Design review of a nanobody against an actinomycete oxidoreductase

The target is a nitroreductase family deazaflavin-dependent oxidoreductase from Actinomycetes.

Target sequence, possibly one domain of the protein: MADLFVNVLRGHQWLYEKSGGLVGHRLLFGNPTLLLRTVGRKSGKDRTNALTYARDGKDYLVTASNGGSVRPPGWLANVKAKGDCEIQVGSERIAVTGRATYPDDPEYARRWALVDKVNGGRYSAYQEKTSRPIAVVVLSPR

Starting nanobody, numbered sequentially along the chain: QVQLVESGGGLVQVGGSLRLSCVVSGSIFSLGFVGWYRQAPGKRREMVADIISKKIIAYAGSVKGRFTISRDNAKKTSYLQMNNVKPEDTGVYYCRLIYGGDYWGQGTQVTVSS

Predicted structure:
Amino acid sequence: MADLFVNVLRGHQWLYEKSGGLVGHRLLFGNPTLLLRTVGRKSGKDRTNALTYARDGKDYLVTASNGGSVRPPGWLANVKAKGDCEIQVGSERIAVTGRATYPDDPEYARRWALVDKVNGGRYSAYQEKTSRPIAVVVLSPR
Amino acid sequence: QVQLVESGGGLVQVGGSLRLSCVVSGSIFSLGFVGWYRQAPGKRREMVADIISKKIIAYAGSVKGRFTISRDNAKKTSYLQMNNVKPEDTGVYYCRLIYGGDYWGQGTQVTVSS
């Protein structure tokens, strides 16, 4: 069951990327999805991740939930190493600067409410499964 | 539908203790992100404490060391233990739940008498 779900998500990311955003703009449950493109911190290779996002004014918010895993997703480290990255929203590519935020940020609760609402409470459920604080990453257009 | 009901407020003497409870009812599976806020007359509602997981807890500086937030997921209840209370702790205390939506209770009055 979990392996099938992971494979569905990987197929969606591939289709989204290969169609130039024409297909896969909304994934399972109708959630808005962007492609985050980063450079792998260790490998130097281009990395692409399909992520649910919320809007906060001109900014895009994504979460580093990794499905509730005890380990953060690899792309979080890439963003922390080089904040300047690119997102794709539908067919539009946007240069952004990414900044990870955590519960000690005064805006964390407000931003968490935005992203968790888009995902129907699923991020709150993931946070219950892990003791690591799930980052809310603010992606600001440059 | 999600509802939050705070209880346990009332009059407490300076230096005393009081325990607030927030019972959550409705269609939720866990108490994801729970916060306690307070509002004194004429002031903005301010954060007092957040509990977002078993080990991720934050406090306002003014209550650190005196207040303790906790939760019991089986009872869908969050607690705020207020010790060594001060006059500036007087206000209406609200619980907040973030779980798919952003939900607030109606508040419970705490009055610290000197």

Every verdict on binding comes from a computed assessment of the interface, and the structures too are predicted rather than measured.

The first step makes S30H/F33M in the binder's CDR1, and the variant ranks lower than the starting design, which stays as the parent sequence. Binder F33 rests against target Y108, A109 and W112, while S30 only grazes target E128. The variant cannot be placed reliably, so its contacts are unknown. Losing a ring beside two target aromatics is a plausible cost, though the two edits cannot be separated.

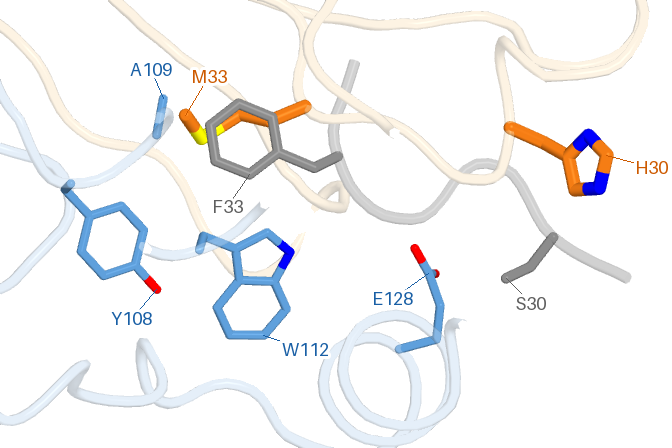
S30H/F33M is shown with target Y108, A109, W112 and E128, with old side chains in gray, new ones in orange and target residues in blue. Only one of the repeated predictions is pictured each time, with dashes for its possible hydrogen bonds; the text goes by what most predictions agree on, which may be fewer bonds.

Step 2, I52E/I56T in CDR2, ranks lower than the parent sequence. Both isoleucines lie against target P103, and binder I56 also reaches target S131 and P133. The variant has no dependable binding geometry. Proline rings offer a largely nonpolar surface, which probably suits isoleucine better than a charged glutamate or a smaller, polar threonine.

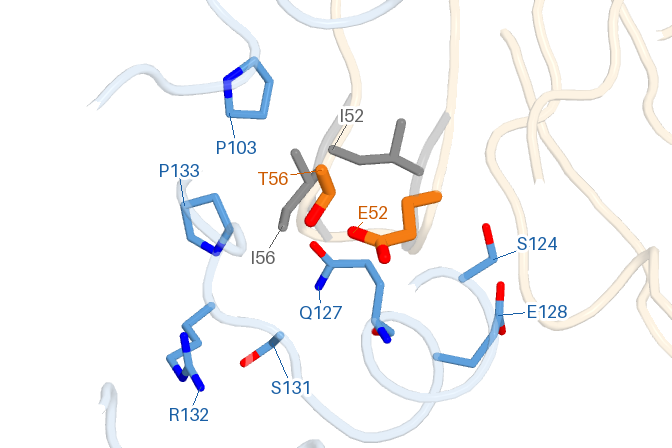
I52E/I56T is laid onto the parent's pose near target P103, Q127, S131 and P133.

Step 3 combines K55R in CDR2 with I98V in CDR3, and the design ranks lower. Binder K55 just brushes target S131, whereas I98 sits against target A109, W112 and A113 and hydrogen bonds through its backbone to target S124. Both edits are conservative, yet the variant's placement is uncertain. The shorter valine may leave that helical surface less well covered.

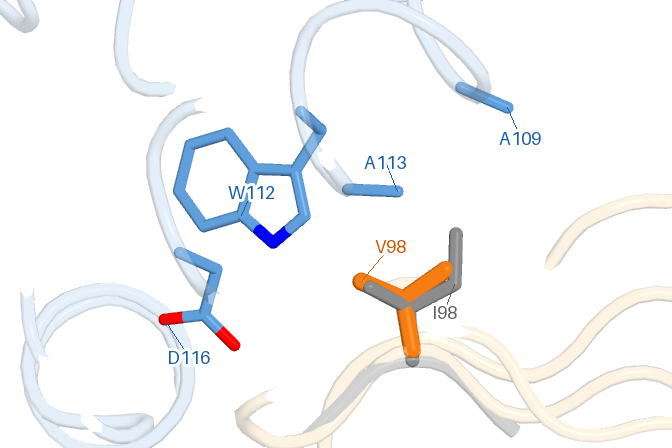
I98V is shown with target A109, W112, A113 and D116.

With F33G/Y99F in CDR1 and CDR3, step 4 ranks lower. Glycine removes the entire side chain that meets target Y108, A109 and W112, while phenylalanine removes only the hydroxyl from a ring that touches target S124. No reliable complex emerges. F33G is the more drastic change and the likelier cause, although it is not tested alone.

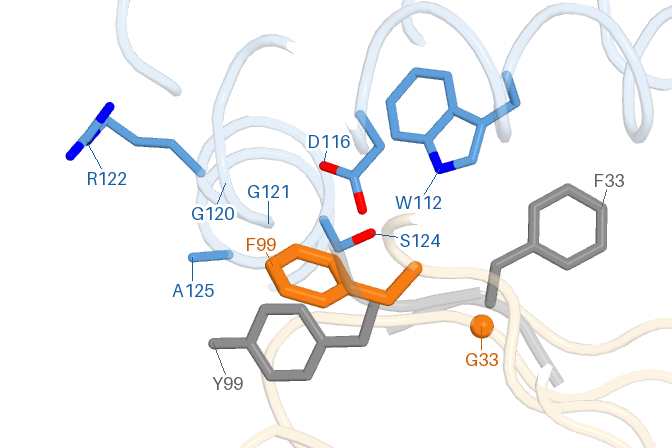
F33G/Y99F is overlaid on the parent's pose beside target W112, G121, S124 and A125.

Step 5 tries F33R/K55R and also ranks below the parent sequence. Binder position 55 keeps its positive charge at the edge of the interface, and position 33 acquires one where phenylalanine meets target Y108, A109 and W112. The new contacts are unresolved. Arginine can stack on aromatic rings, but the cost of partly burying its charge may outweigh that here.

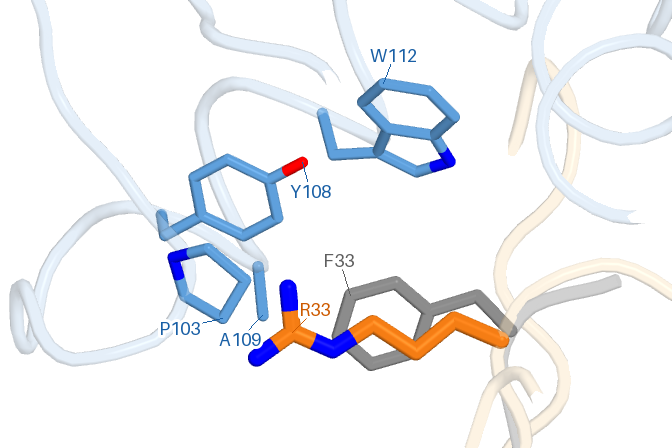
F33R is laid onto the parent's pose with target P103, Y108, A109 and W112.

F33M/I52Y, in step 6, ranks lower. The binder trades its ring at the target's Y108 and W112 patch for a flexible chain, and its isoleucine at target P103 for a bulky aromatic. The prediction settles on no clear arrangement. Both new residues are substantially hydrophobic, which suggests that shape matters at one or both sites.

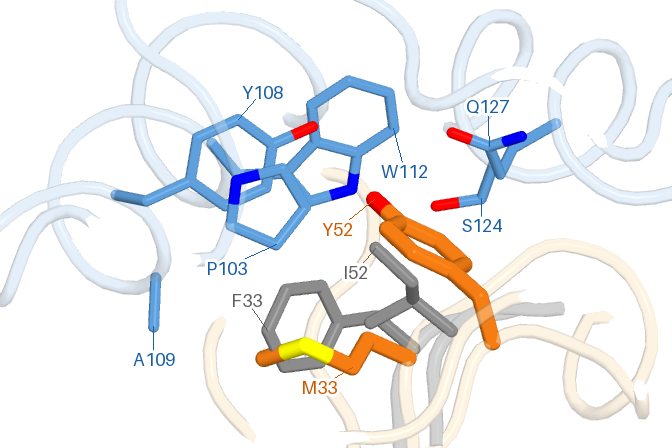
F33M/I52Y is superposed on the parent's pose near target P103, Y108, W112 and Q127.

Step 7 makes the single CDR2 edit A58V, and the design ranks far higher. Binder A58 has no lasting contact with the target, but valine reaches target P103, joining binder I52 and I56 around that proline. Binder S53 also gains a contact with target Q127. The two added methyl groups seem to complete a small hydrophobic cluster and may help seat the loop. A58V is carried into the parent sequence.

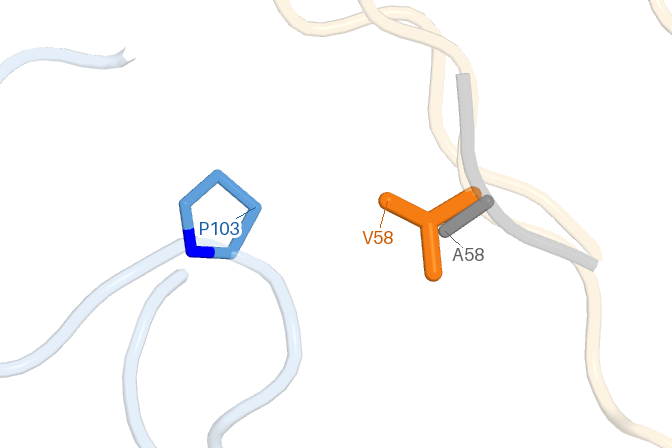
A58V is shown beside target P103.

In step 8, S30I/I98K ranks far lower than the new parent sequence. Binder S30 is marginal at target E128, but I98 is central, lying on target A109, W112 and A113. The variant has no trustworthy placement. Lysine would bring a charge onto that nonpolar patch, a likely penalty even with target D116 nearby.

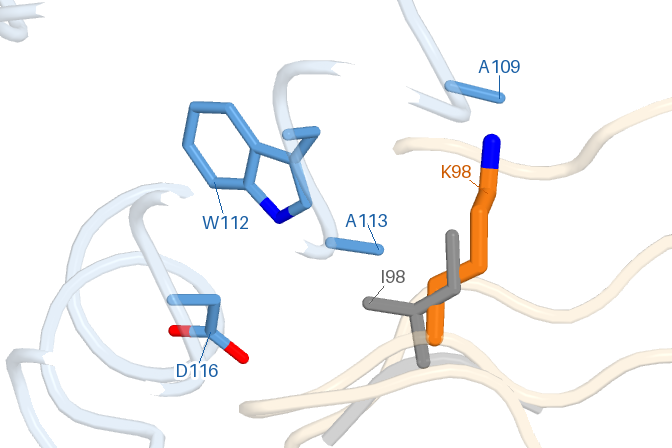
I98K is laid onto the parent's pose with target A109, W112, A113 and D116.

Step 9 pairs L31M in CDR1 with D102R in CDR3 and ranks far lower. In the parent sequence, L31 skims target E128 and D102 touches target A113. Neither replacement can be located with confidence. Swapping a short acid for a long base near target R110 could cause repulsion or crowding, though L31M may contribute as well.

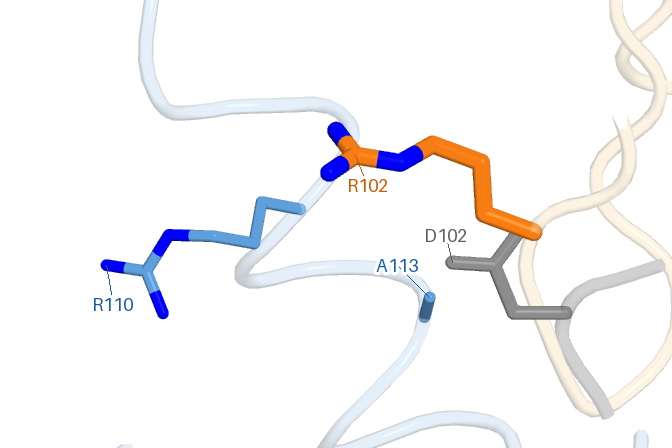
D102R is shown with target R110 and A113.

Step 10 tests I98V alone, and it ranks far lower. Valine keeps the backbone hydrogen bond to target S124 and the contacts with target W112 and A113, but no longer reaches target A109. Here the loss belongs to a single edit that removes just one carbon. The position appears to need the full length of isoleucine to span this face of the helix.

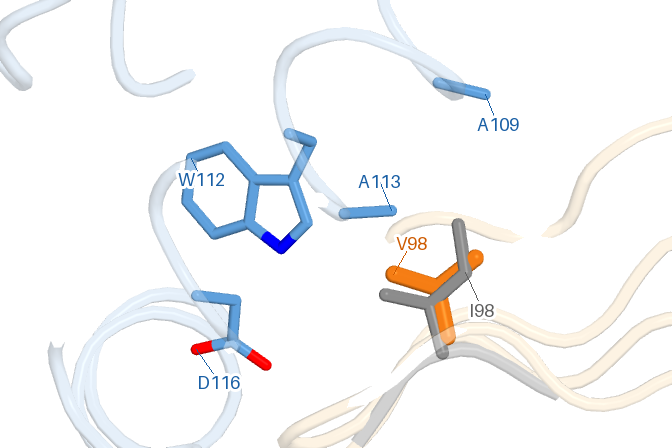
I98V appears against target A109, W112, A113 and D116.

D102S, the only edit in step 11, ranks lower. Serine keeps just a faint contact with target A113, and elsewhere in CDR3 binder Y99 loses its contact with target S124. The aspartate shows no salt bridge to the target, so its value may lie in covering A113 and holding the loop in a useful shape.

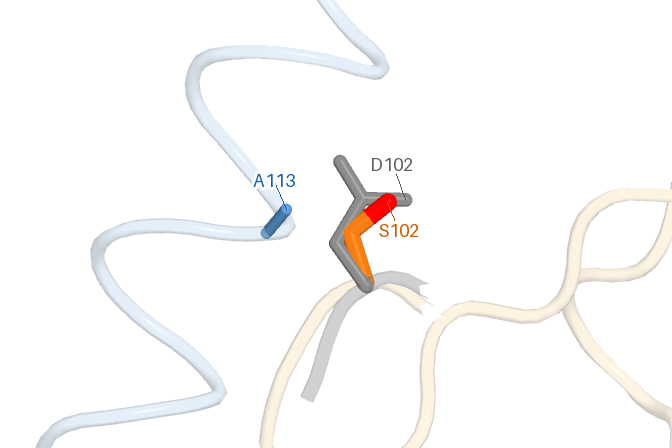
D102S is shown next to target A113.

Step 12 introduces G32F/I98N, and the result ranks far lower. Binder G32, in CDR1, hydrogen bonds through its backbone to target E128, and a large ring there could disturb that approach. Asparagine at binder position 98 would set a polar amide against target A109, W112 and A113. Either could be damaging, and the modelled complex is too uncertain to distinguish them.

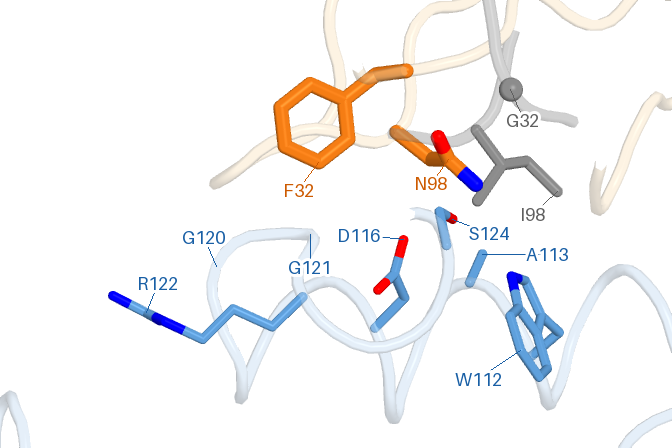
G32F/I98N is shown with target W112, A113, D116 and S124.

For step 13 the edits are L31H/G100Y, and the design ranks far lower. Histidine gives up the light touch of binder L31 on target E128. In CDR3, Y100 retains glycine's backbone hydrogen bond to target D116 and adds contacts with target K117 and G120. However, binder I52 loses target Y108, and the I98 backbone loses its bond to target S124. The new ring may gain its contacts by shifting the binder away from more valuable ones.

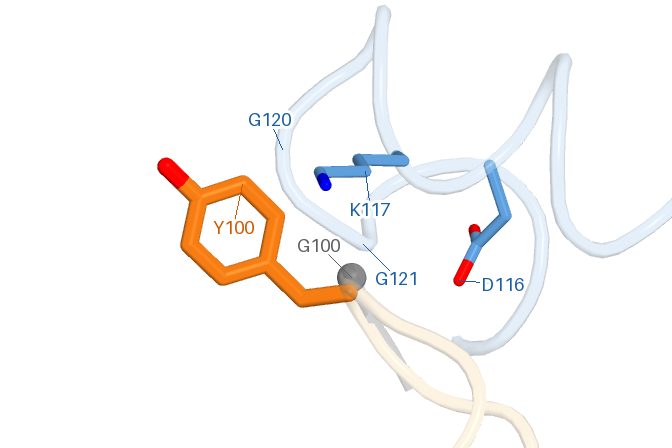
G100Y is shown among target D116, K117, G120 and G121.

Step 14, S30T/D50V in CDR1 and CDR2, ranks far lower. Binder S30 and D50 make only glancing contact with target E128 and A109 respectively, and the variant finds no convincing position. Those slight contacts do not explain so large a drop. An effect on the binder's own loop structure is possible.

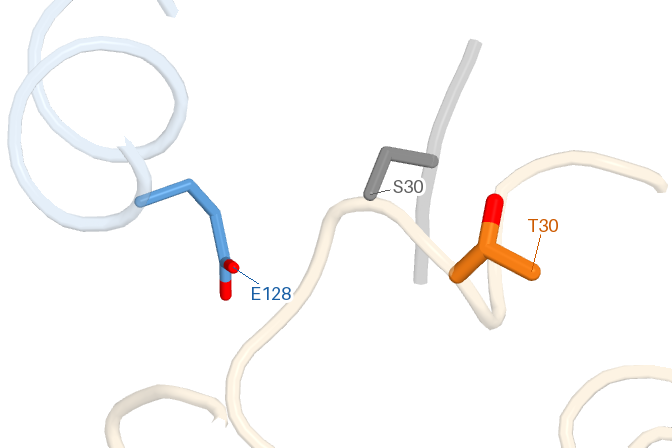
S30T is shown beside target E128.

Step 15 makes V34A/Y99F, which ranks higher. Binder position 34, in CDR1, has no persistent target contact before or after. Where Y99 touches target S124, F99 lies across target G121, S124 and A125, and framework N73 gains a hydrogen bond to target E128. Without its hydroxyl, the ring may settle more closely over these small residues, though V34A could help indirectly. The result also fits F33G being the trouble in step 4. Both edits join the parent sequence.

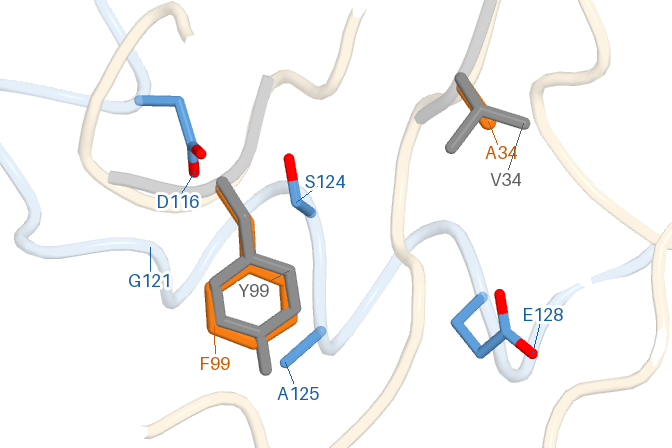
V34A/Y99F is shown with target G121, S124, A125 and E128.

With I52Y/G100E, step 16 ranks far lower. Binder I52 now fits among target P103, Y108 and Q127, and the G100 backbone bonds to target D116. The variant's binding mode is unclear. Tyrosine may be too large for the first site, and glutamate would bring a negative charge close to the target's aspartate at the second.

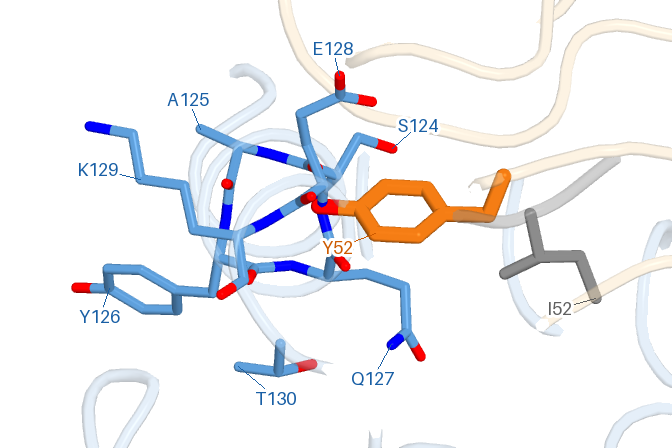
I52Y is laid onto the parent's pose near target S124, Q127, E128 and T130.

Step 17 brings in F29S/I52L, and the design ranks higher. Binder position 29, in CDR1, makes no sustained contact as either residue, and L52 meets the same target P103, Y108 and Q127 as isoleucine does. The contacts therefore leave the gain unexplained. Leucine's different branching might fit better, or serine might alter CDR1. Both edits pass into the parent sequence.

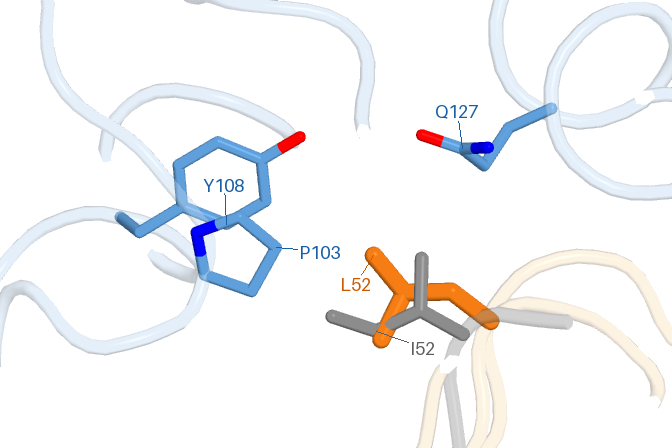
I52L is shown with target P103, Y108 and Q127.

In step 18, S53R/I98H ranks far lower, leaving the parent sequence unchanged. Binder S53, in CDR2, lies against target E128 and hydrogen bonds to the backbone of target T130. The variant cannot be positioned with any certainty. Arginine could in principle pair with E128, but is probably too long to preserve serine's close bond, while histidine is a flat, polar substitute for I98 on target A109, W112 and A113.

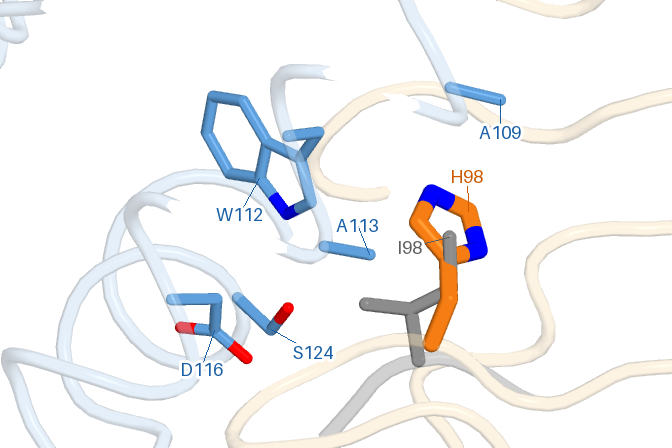
I98H is overlaid on the parent's pose with target A109, W112, A113, D116 and S124.

The best design is the one from step 17. It carries F29S/V34A/I52L/A58V/Y99F, ranks far higher than the start, and has a confidently predicted interface.

Final sequence: QVQLVESGGGLVQVGGSLRLSCVVSGSISSLGFAGWYRQAPGKRREMVADILSKKIIVYAGSVKGRFTISRDNAKKTSYLQMNNVKPEDTGVYYCRLIFGGDYWGQGTQVTVSS

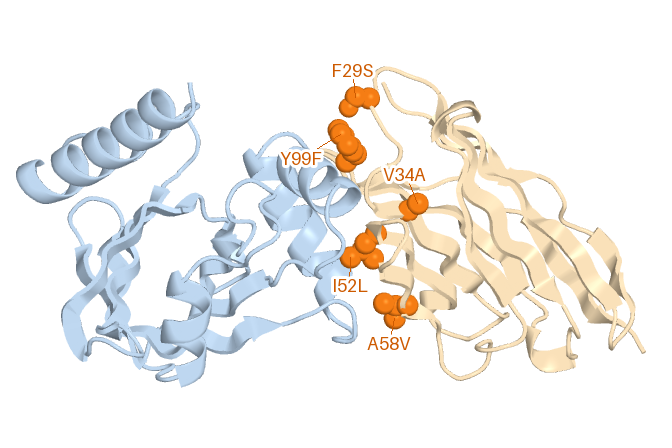
The whole final complex is shown with the target in pale blue, the binder in pale orange and the side chains that differ from the start as orange spheres.

The predictions favor a binder that covers two neighboring nonpolar patches with closely fitted side chains. On the target helix bearing Y108, A109, W112 and A113, they favor an aromatic F33 and a full-length aliphatic I98. Every variant that changes either ranks lower, although only I98V is tested alone. Around target P103 they favor a cluster of medium aliphatic residues, binder L52, I56 and V58, with the valine providing the one gain traceable to a single edit.

Beside these patches, the favored design lays binder F99 over target G121, S124 and A125, and keeps D102 against target A113. The backbones of binder I98 and G100 hydrogen bond to target S124 and D116 respectively. Target E128 is the polar focus, taking a salt bridge from framework R71 and hydrogen bonds from binder S30 and N73, while the small binder S53 bonds to the backbone of target T130.

The predictions disfavor shortening binder I98 or reducing D102 to serine. On the weaker evidence of paired edits, they also disfavor charged or polar residues on the two nonpolar patches, tyrosine at binder position 52, and large side chains in place of binder G32, S53 or G100. Added bulk is expected to help binding where it reaches an uncovered surface and leaves the existing contacts intact.